Biochemist: What surface does this minibinder cover on its target, a bacterial GFA family protein?

The target sequence is MEGQCLCGAVSIQTGRRDRLDVCHCGMCRRWGGGPMLAVHCGKDSQITGLEHVKVYISSDWAERGFCDTCGTHLFYKLKGSDEYVFTAGLFQQGADFVMGSQIFIDKKPEYYTFAEQTPVMTEAEVFEKYGPP

The starting binder is GKSKKKVKKLMKKIKMYSAFLDKLFLKKLDKAKDEKEKKEIMDLFHFQKKEMDKLVKEAQELAKNYKDDSKKKLKKILKKMKDIVKAFIKMLIF

Predicted complex (target, then binder):
Amino acid sequence: MEGQCLCGAVSIQTGRRDRLDVCHCGMCRRWGGGPMLAVHCGKDSQITGLEHVKVYISSDWAERGFCDTCGTHLFYKLKGSDEYVFTAGLFQQGADFVMGSQIFIDKKPEYYTFAEQTPVMTEAEVFEKYGPP
Amino acid sequence: GKSKKKVKKLMKKIKMYSAFLDKLFLKKLDKAKDEKEKKEIMDLFHFQKKEMDKLVKEAQELAKNYKDDSKKKLKKILKKMKDIVKAFIKMLIF
Repeated sequence: MEGQCLCGAVSIQTGRRDRLDVCHCGMCRRWGGGPMLAVHCGKDSQITGLEHVKVYISSDWAERGFCDTCGTHLFYKLKGSDEYVFTAGLFQQGADFVMGSQIFIDKKPEYYTFAEQTPVMTEAEVFEKYGPP
Repeated sequence: GKSKKKVKKLMKKIKMYSAFLDKLFLKKLDKAKDEKEKKEIMDLFHFQKKEMDKLVKEAQELAKNYKDDSKKKLKKILKKMKDIVKAFIKMLIF
């Protein structure tokens, strides 16, 4: 499937994906102006126009990429990793995405709610399932 | 005193987050398909583990040489460690 930034300077080619997940954490909302609708594309992505990709190191471990011309937010990834999580809105075929799950639902402000019925997890539930005992 | 008890609780949490990162790494390593993927995971973990161990050492020094601002500094370290774990968990869930 194909995606691009608003101005077209950056384009993404990746394998087909049919699912997105939602992160309501404060950092995602501050970065994008809303929750991140995320598509995990793994290692099978190719980015054209890398000279236009600016990277912000949002923590010692996380990087967030955006287009230096139009500002379009592109990806979240771990520092040193070649696995990419792209924003769902980049992809032309993205109308076919199905919403999978929503994480950090307790960090979601009350002024929005998705109508989709999905699994949700609070920060505590995320840490209980994936974190230390 | 009461401040020493709170510092011990903070140190317990800091060590728990460090141990949890080791657990996440071992889980990811266990799912590796070949030696190339194992090496990539080990290189990534090695880089990130160095930073986590640095934070644990800093916390241990603050607890050993307790001062009036040690509790605030330990809470900042704990927040950094929680943020590291959140970053890994996001990649696992996504």

Structural biologist: The binder's three helices cover target strands carrying C23, Y76 and L78, a loop bearing W61, and a helix and tail running from E123 to P132. The structures and binding changes we discuss all come from computer predictions, not measurements. Each step is compared with the reference, the best design so far.

Biochemist: The first step makes Y17I, Q48W and F94T. Binder Y17 rests on target F127, Q48 on W61, and F94 among D21, C23, A38, H40, V85 and I103. Is this bad news for binding?

Structural biologist: Yes, predicted binding suffers, and no reliable pose emerges. Small, polar threonine probably cannot fill the space phenylalanine occupied, though any of the three could be responsible.

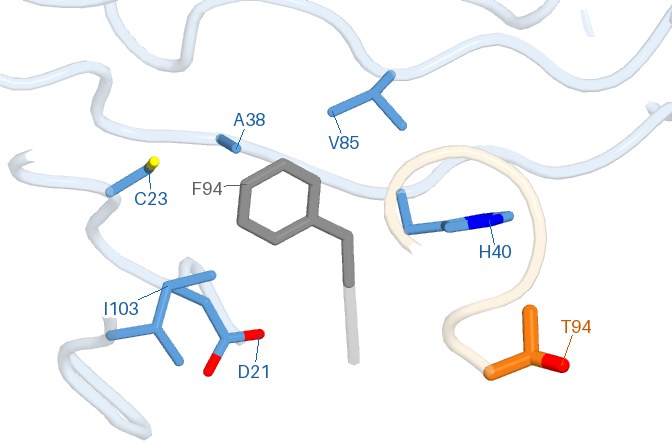
F94T, laid onto the earlier design's pose, near target D21, C23, A38, H40, V85 and I103, with the old side chain gray, the new orange and the target blue. Each close-up shows one of several predicted models, with close polar atoms joined by dashes; the text counts only contacts that most of the models share.

Biochemist: Binder F20 lies on target Y130, G131 and P132, and K90 on C23, Y76 and F104, near R64. Do F20Y and K90R weaken the binder?

Structural biologist: Yes, it is predicted to be weaker, with no dependable placement. Arginine keeps a positive charge near R64 while adding bulk, and tyrosine adds a hydroxyl; either might fit poorly.

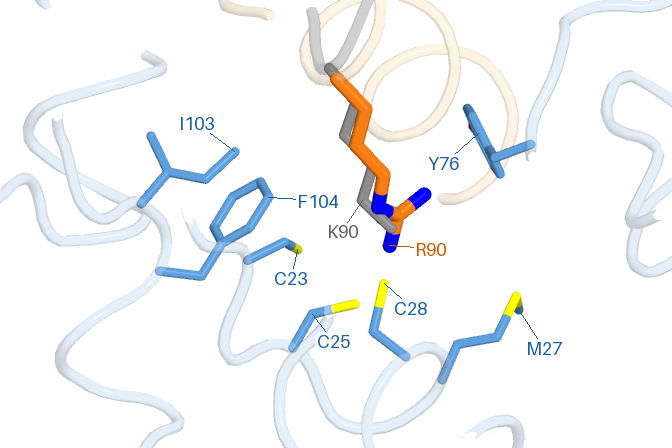
K90R beside target C23, Y76 and F104.

Biochemist: Assess whether Y17R with I93L damages binding. Binder Y17 touches target F127, and I93 touches I103, V126 and Y130.

Structural biologist: It does in the model, which cannot settle on a pose. Placing a charge beside F127 or changing the branching at 93 could each disturb hydrophobic packing.

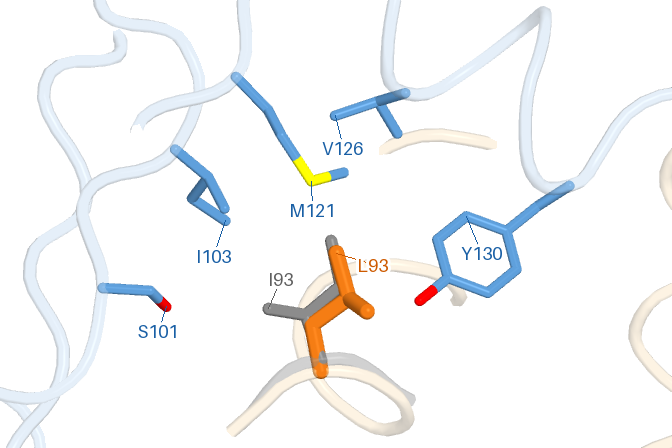
I93L near target I103, V126 and Y130.

Biochemist: Take F20M, E40D and L55K. Binder F20 lies on the target's tail, E40 forms a salt bridge with K43, and L55 has no steady partner. Bad news?

Structural biologist: No, predicted binding rises, and this becomes the reference. M20 packs against target F127, G131 and P132, D40 keeps the K43 bridge despite nearby D82, and K55 pairs with D60. The added charge pair and flexible methionine may both help, but their effects aren't separated.

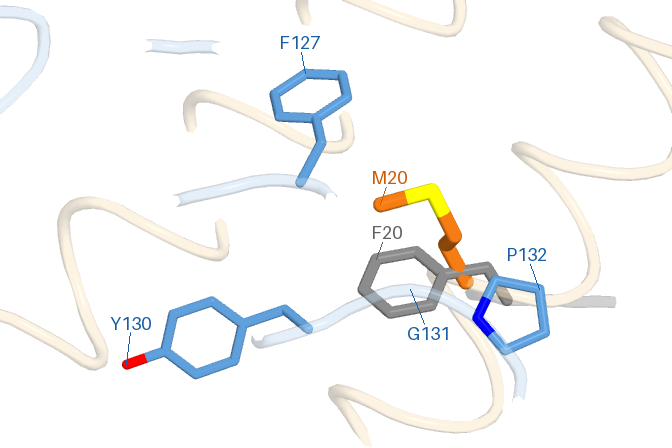
F20M against target F127, Y130, G131 and P132.

Biochemist: Binder F88 sits on target L78. Does F88W make a weaker binder?

Structural biologist: No, computed binding is about the same, so F88 stays. Tryptophan also sits on L78. Binder L92 gains target Y130 while A87 loses its backbone hydrogen bond to Y76, so the larger ring seems to bring no net benefit.

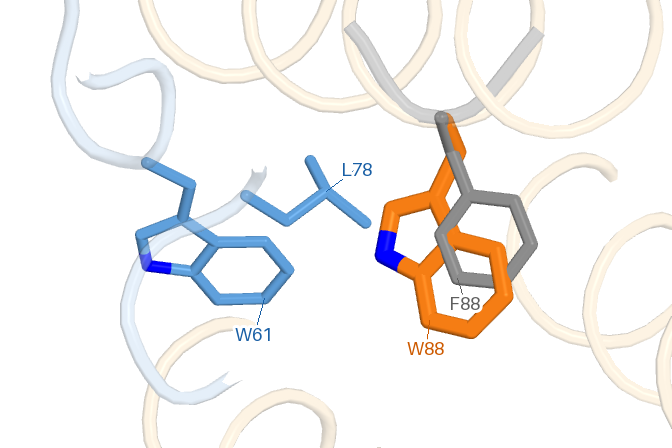
F88W with target W61 and L78.

Biochemist: Does M16A damage binding, given that binder M16 packs against target P132?

Structural biologist: It doesn't; predicted binding is stable, and the reference stands. Alanine only grazes P132, while binder M20 gains Y130 and K23 loses G131. That suggests the long side chain at 16 contributes little.

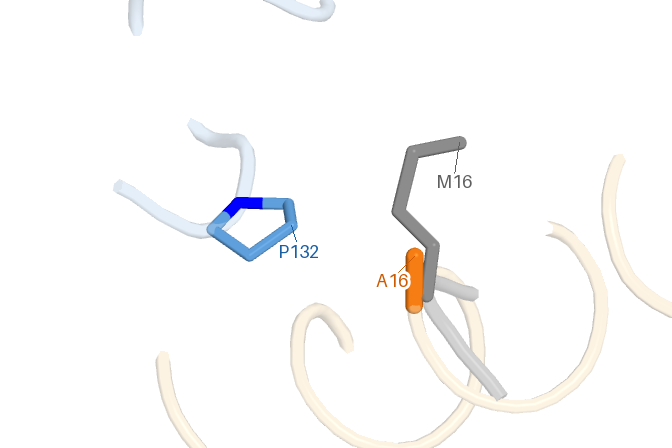
M16A beside target P132.

Biochemist: What about Q48M with I93F? Binder Q48 contacts target W61, and I93 contacts I103 and Y130. Does binding suffer?

Structural biologist: Yes, according to the prediction, so neither is kept. M48 reaches both W61 and L78, but F93 leaves I103 and only brushes Y130. Binder K28 also loses its salt bridge to target E83. The ring may sit badly in this setting, though the pairing leaves the cause open.

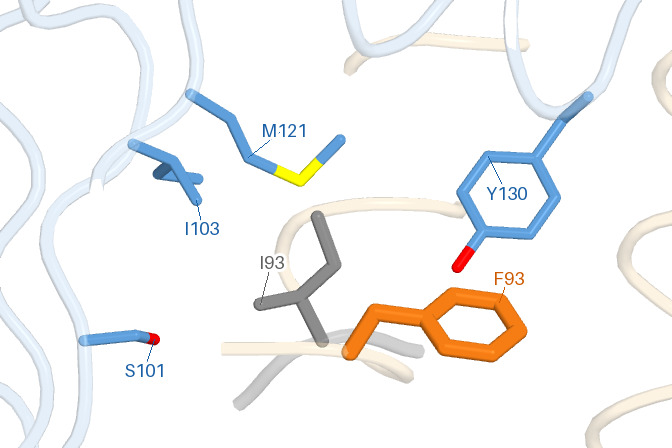
I93F near target S101, I103, M121 and Y130.

Biochemist: Binder L21 touches target W61, K80 skims D60, and I89 packs against V126, F127 and Y130. Do L21H, K80L and I89L weaken it?

Structural biologist: Yes, modelled binding is weaker and the pose is uncertain. Histidine makes a hydrophobic contact more polar, and leucine reshapes the contact with the target helix. Either could matter, as could losing the lysine.

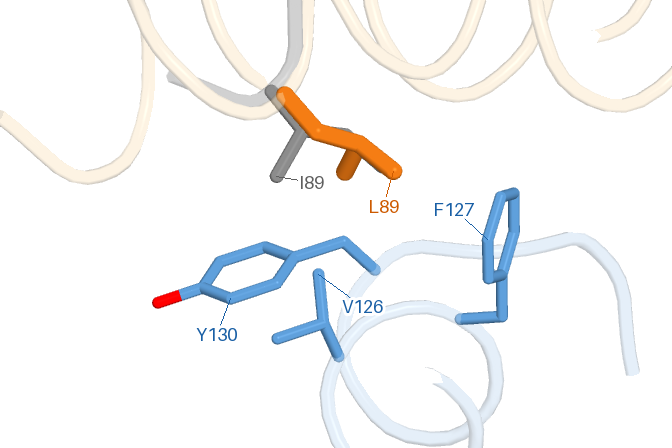
I89L facing target V126, F127 and Y130.

Biochemist: Assess K28Y with I89W. Binder K28 pairs with target E83, and I89 lies against that same helix.

Structural biologist: Predicted binding is damaged, again without a trustworthy pose. Tyrosine cannot form the salt bridge, and tryptophan may crowd the helix. Both replacements at 89 fare poorly, hinting that isoleucine's shape matters, but neither comes alone.

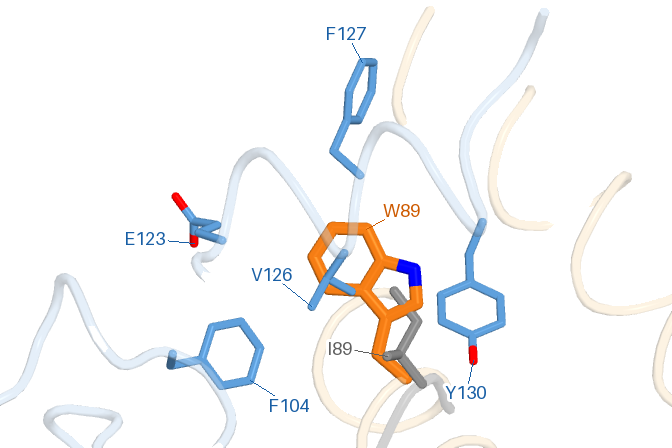
I89W among target F104, E123, V126, F127 and Y130.

Biochemist: Now K27V, E51D, I93F and F94L. Binder K27 touches target Y130, E51 grazes W61, I93 meets I103 and Y130, and F94 lies on the strands around C23. Is that bad for binding?

Structural biologist: No, predicted binding rises, and all four enter the reference. V27 and F93 pack against Y130, and D51 hydrogen-bonds to W61, though it sits near negatively charged D60. L94 contacts D21, V22, C23, A38 and I103. Perhaps the smaller residue at 94 lets F93 settle, but no single substitution can take the credit.

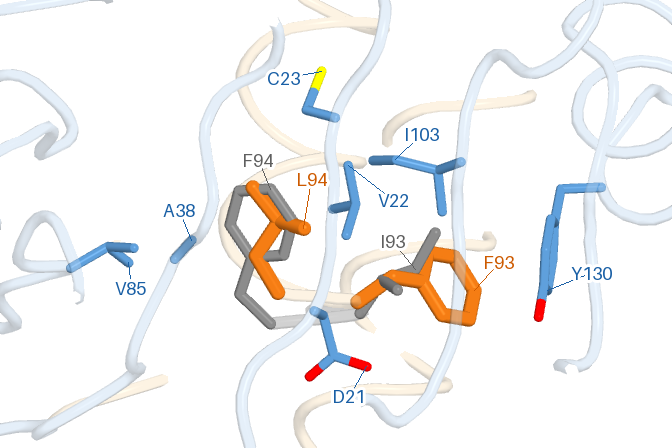
F94L and I93F with target D21, V22, C23, A38, I103 and Y130.

Biochemist: Binder K82 forms a salt bridge with target E123. Does K82R weaken binding?

Structural biologist: No, it is essentially unchanged in the model, so lysine stays. Arginine keeps the bridge but approaches positively charged target K107, and apparently offers no advantage.

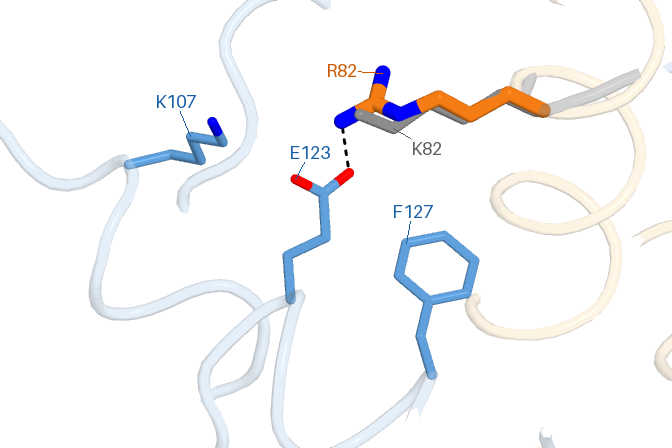
K82R near target K107, E123 and F127.

Biochemist: Then assess D40S with K82Q. Binder D40 bridges to target K43, and K82 to E123.

Structural biologist: Predicted binding holds steady, and the reference is unchanged. S40 hydrogen-bonds to K43, while Q82 has no lasting contact. These salt bridges seem dispensable, although new packing, including binder M52 on target W61, may compensate.

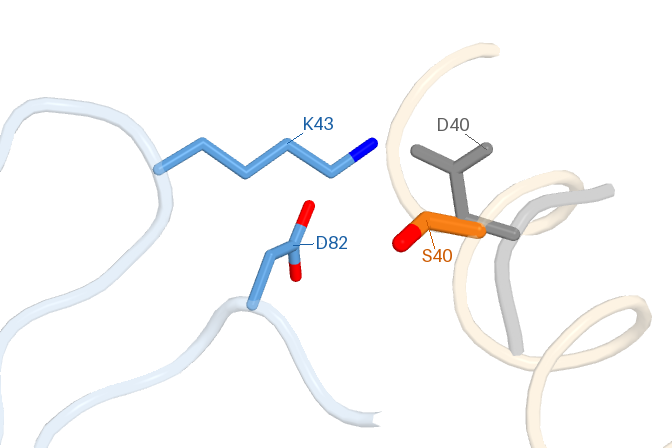
D40S beside target K43 and D82.

Biochemist: Consider Y17I, K23M and F93W. Binder Y17 now has no steady contact, K23 touches target Y130 and hydrogen-bonds to the G131 backbone, and F93 rests on Y130. Bad news?

Structural biologist: Yes, computed binding suffers. I17 reaches F127, and W93 hydrogen-bonds to S101 and packs against I103, M121 and Y130. But M23 cannot donate lysine's hydrogen bond, binder I89 loses target F104, and K82 loses E123. Those losses may outweigh the new contacts.

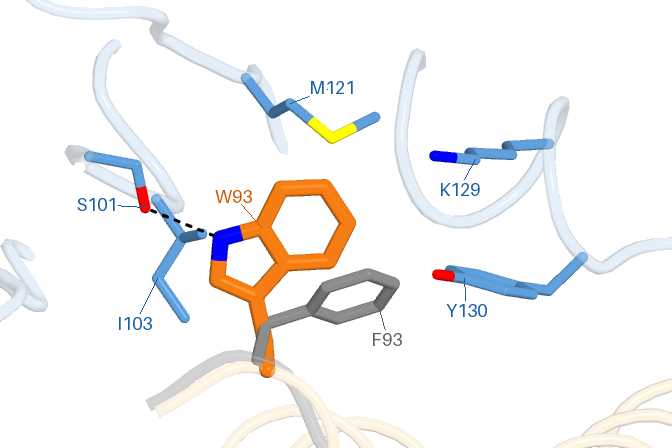
F93W among target S101, I103, M121 and Y130.

Biochemist: Binder A19 skims target P132, D51 hydrogen-bonds to W61, and F93 lies on Y130. Do A19S, D51N and F93V make a weaker binder?

Structural biologist: Yes, weaker by prediction. S19 packs against P132 and V93 still meets Y130, but N51 loses the hydrogen bond and binder I89 again loses target F104. Asparagine is a poorer acceptor than aspartate, and valine offers less surface than phenylalanine; either might contribute.

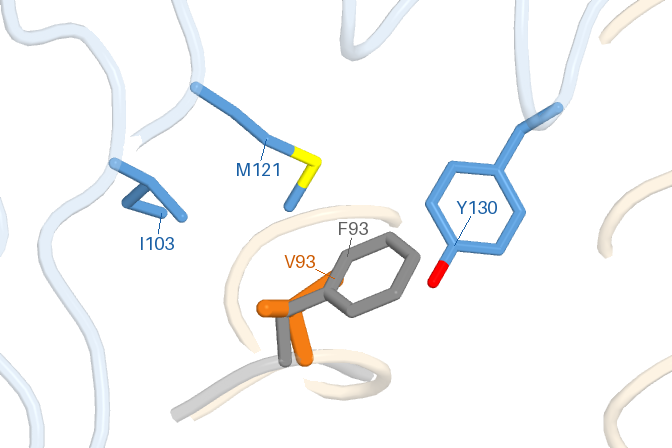
F93V near target I103, M121 and Y130.

Biochemist: Assess I84A, M91P and F93Y. Binder I84 touches target D60 and W61, and F93 touches Y130. M91 packs against Y76, K77, L78, E83 and V85, with a backbone hydrogen bond to H40.

Structural biologist: Predicted binding suffers badly, and no credible pose remains. Proline is my main suspect, since it lacks a backbone amide hydrogen, disrupts helices and removes methionine's reach. The other two may add to the damage.

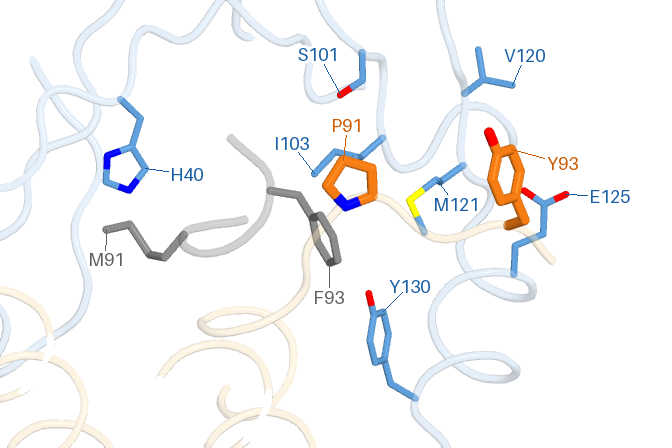
F93Y and M91P, laid onto the earlier design's pose, near target H40, I103, M121 and Y130.

Biochemist: Here is Q48M alone, with binder Q48 lying on target W61. Is it bad for binding?

Structural biologist: No, predicted binding improves, and M48 joins the reference. It stays on W61, and binder D51 now packs there too, although L21 lets go. Nonpolar methionine plausibly suits the indole ring better than glutamine's amide. That points toward I93F in their earlier pairing, though the surrounding sequence differs.

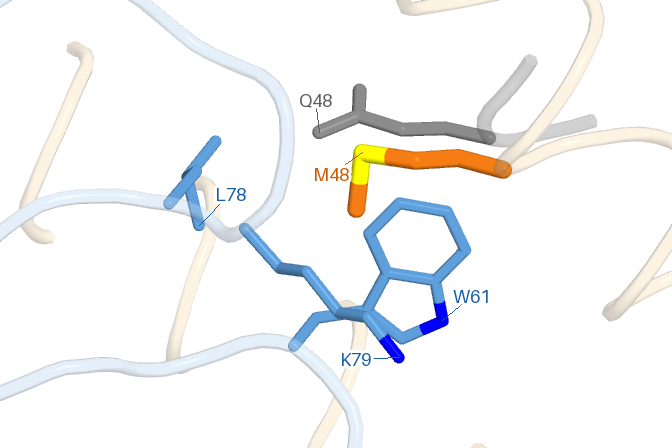
Q48M with target W61, L78 and K79.

Biochemist: Binder E37 sits near the like charge of target E83, and F47 only brushes W61. Do E37D and F47A weaken the binder?

Structural biologist: No, it is predicted to be stronger, and both are kept. D37 remains near E83 but gains a salt bridge to K43, while A47 packs against W61. The new charge pair may help, and shedding the ring may allow a closer fit.

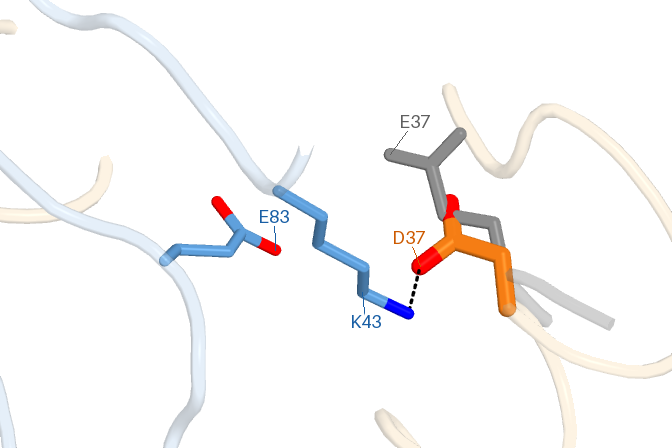
E37D near target K43 and E83.

Biochemist: Which design comes out best overall?

Structural biologist: That one, with a confidently modelled interface and far better predicted binding than the start. It carries F20M, K27V, E37D, E40D, F47A, Q48M, E51D, L55K, I93F and F94L.

Its sequence is GKSKKKVKKLMKKIKMYSAMLDKLFLVKLDKAKDEKDKKDIMDLFHAMKKDMDKKVKEAQELAKNYKDDSKKKLKKILKKMKDIVKAFIKMLFL

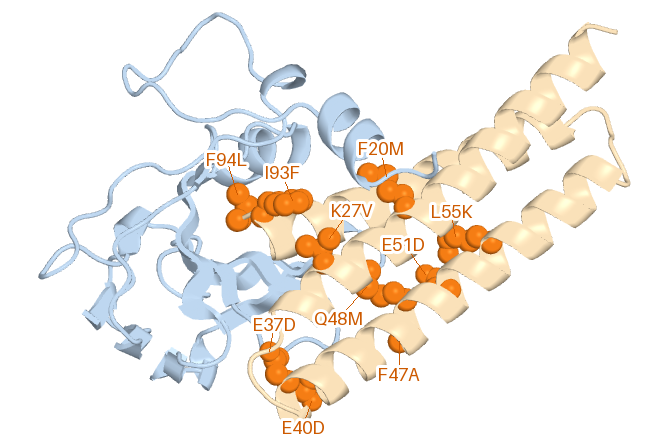
The whole final complex, with the target pale blue, the binder pale orange and side chains that differ from the start as orange spheres.

Biochemist: So what does this target want from a binder?

Structural biologist: The predictions favor hydrophobic packing from the end of the binder's third helix. I89 meets target F104 and V126, M91 meets L78, F93 meets M121 and Y130, and L94 lies by C23, A38 and I103. Binder K90 lays its long chain along Y76 and F104.

Around target W61, they favor methionine at binder 48, the clearest isolated gain, alongside small A47 and a hydrogen-bond acceptor, D51. The target's helix and tail take nonpolar M20 and V27, with K23 donating a hydrogen bond to G131. At the edges, acidic D37 and D40 face target K43, and K28 faces E83. Binder positions 16, 40, 82 and 88 tolerate the changes tried.

The predictions disfavor designs with proline at 91, threonine at 94, arginine at 90, leucine or tryptophan at 89, or valine, leucine, tyrosine or tryptophan at 93. Each comes with other substitutions, so these are cautions rather than isolated effects.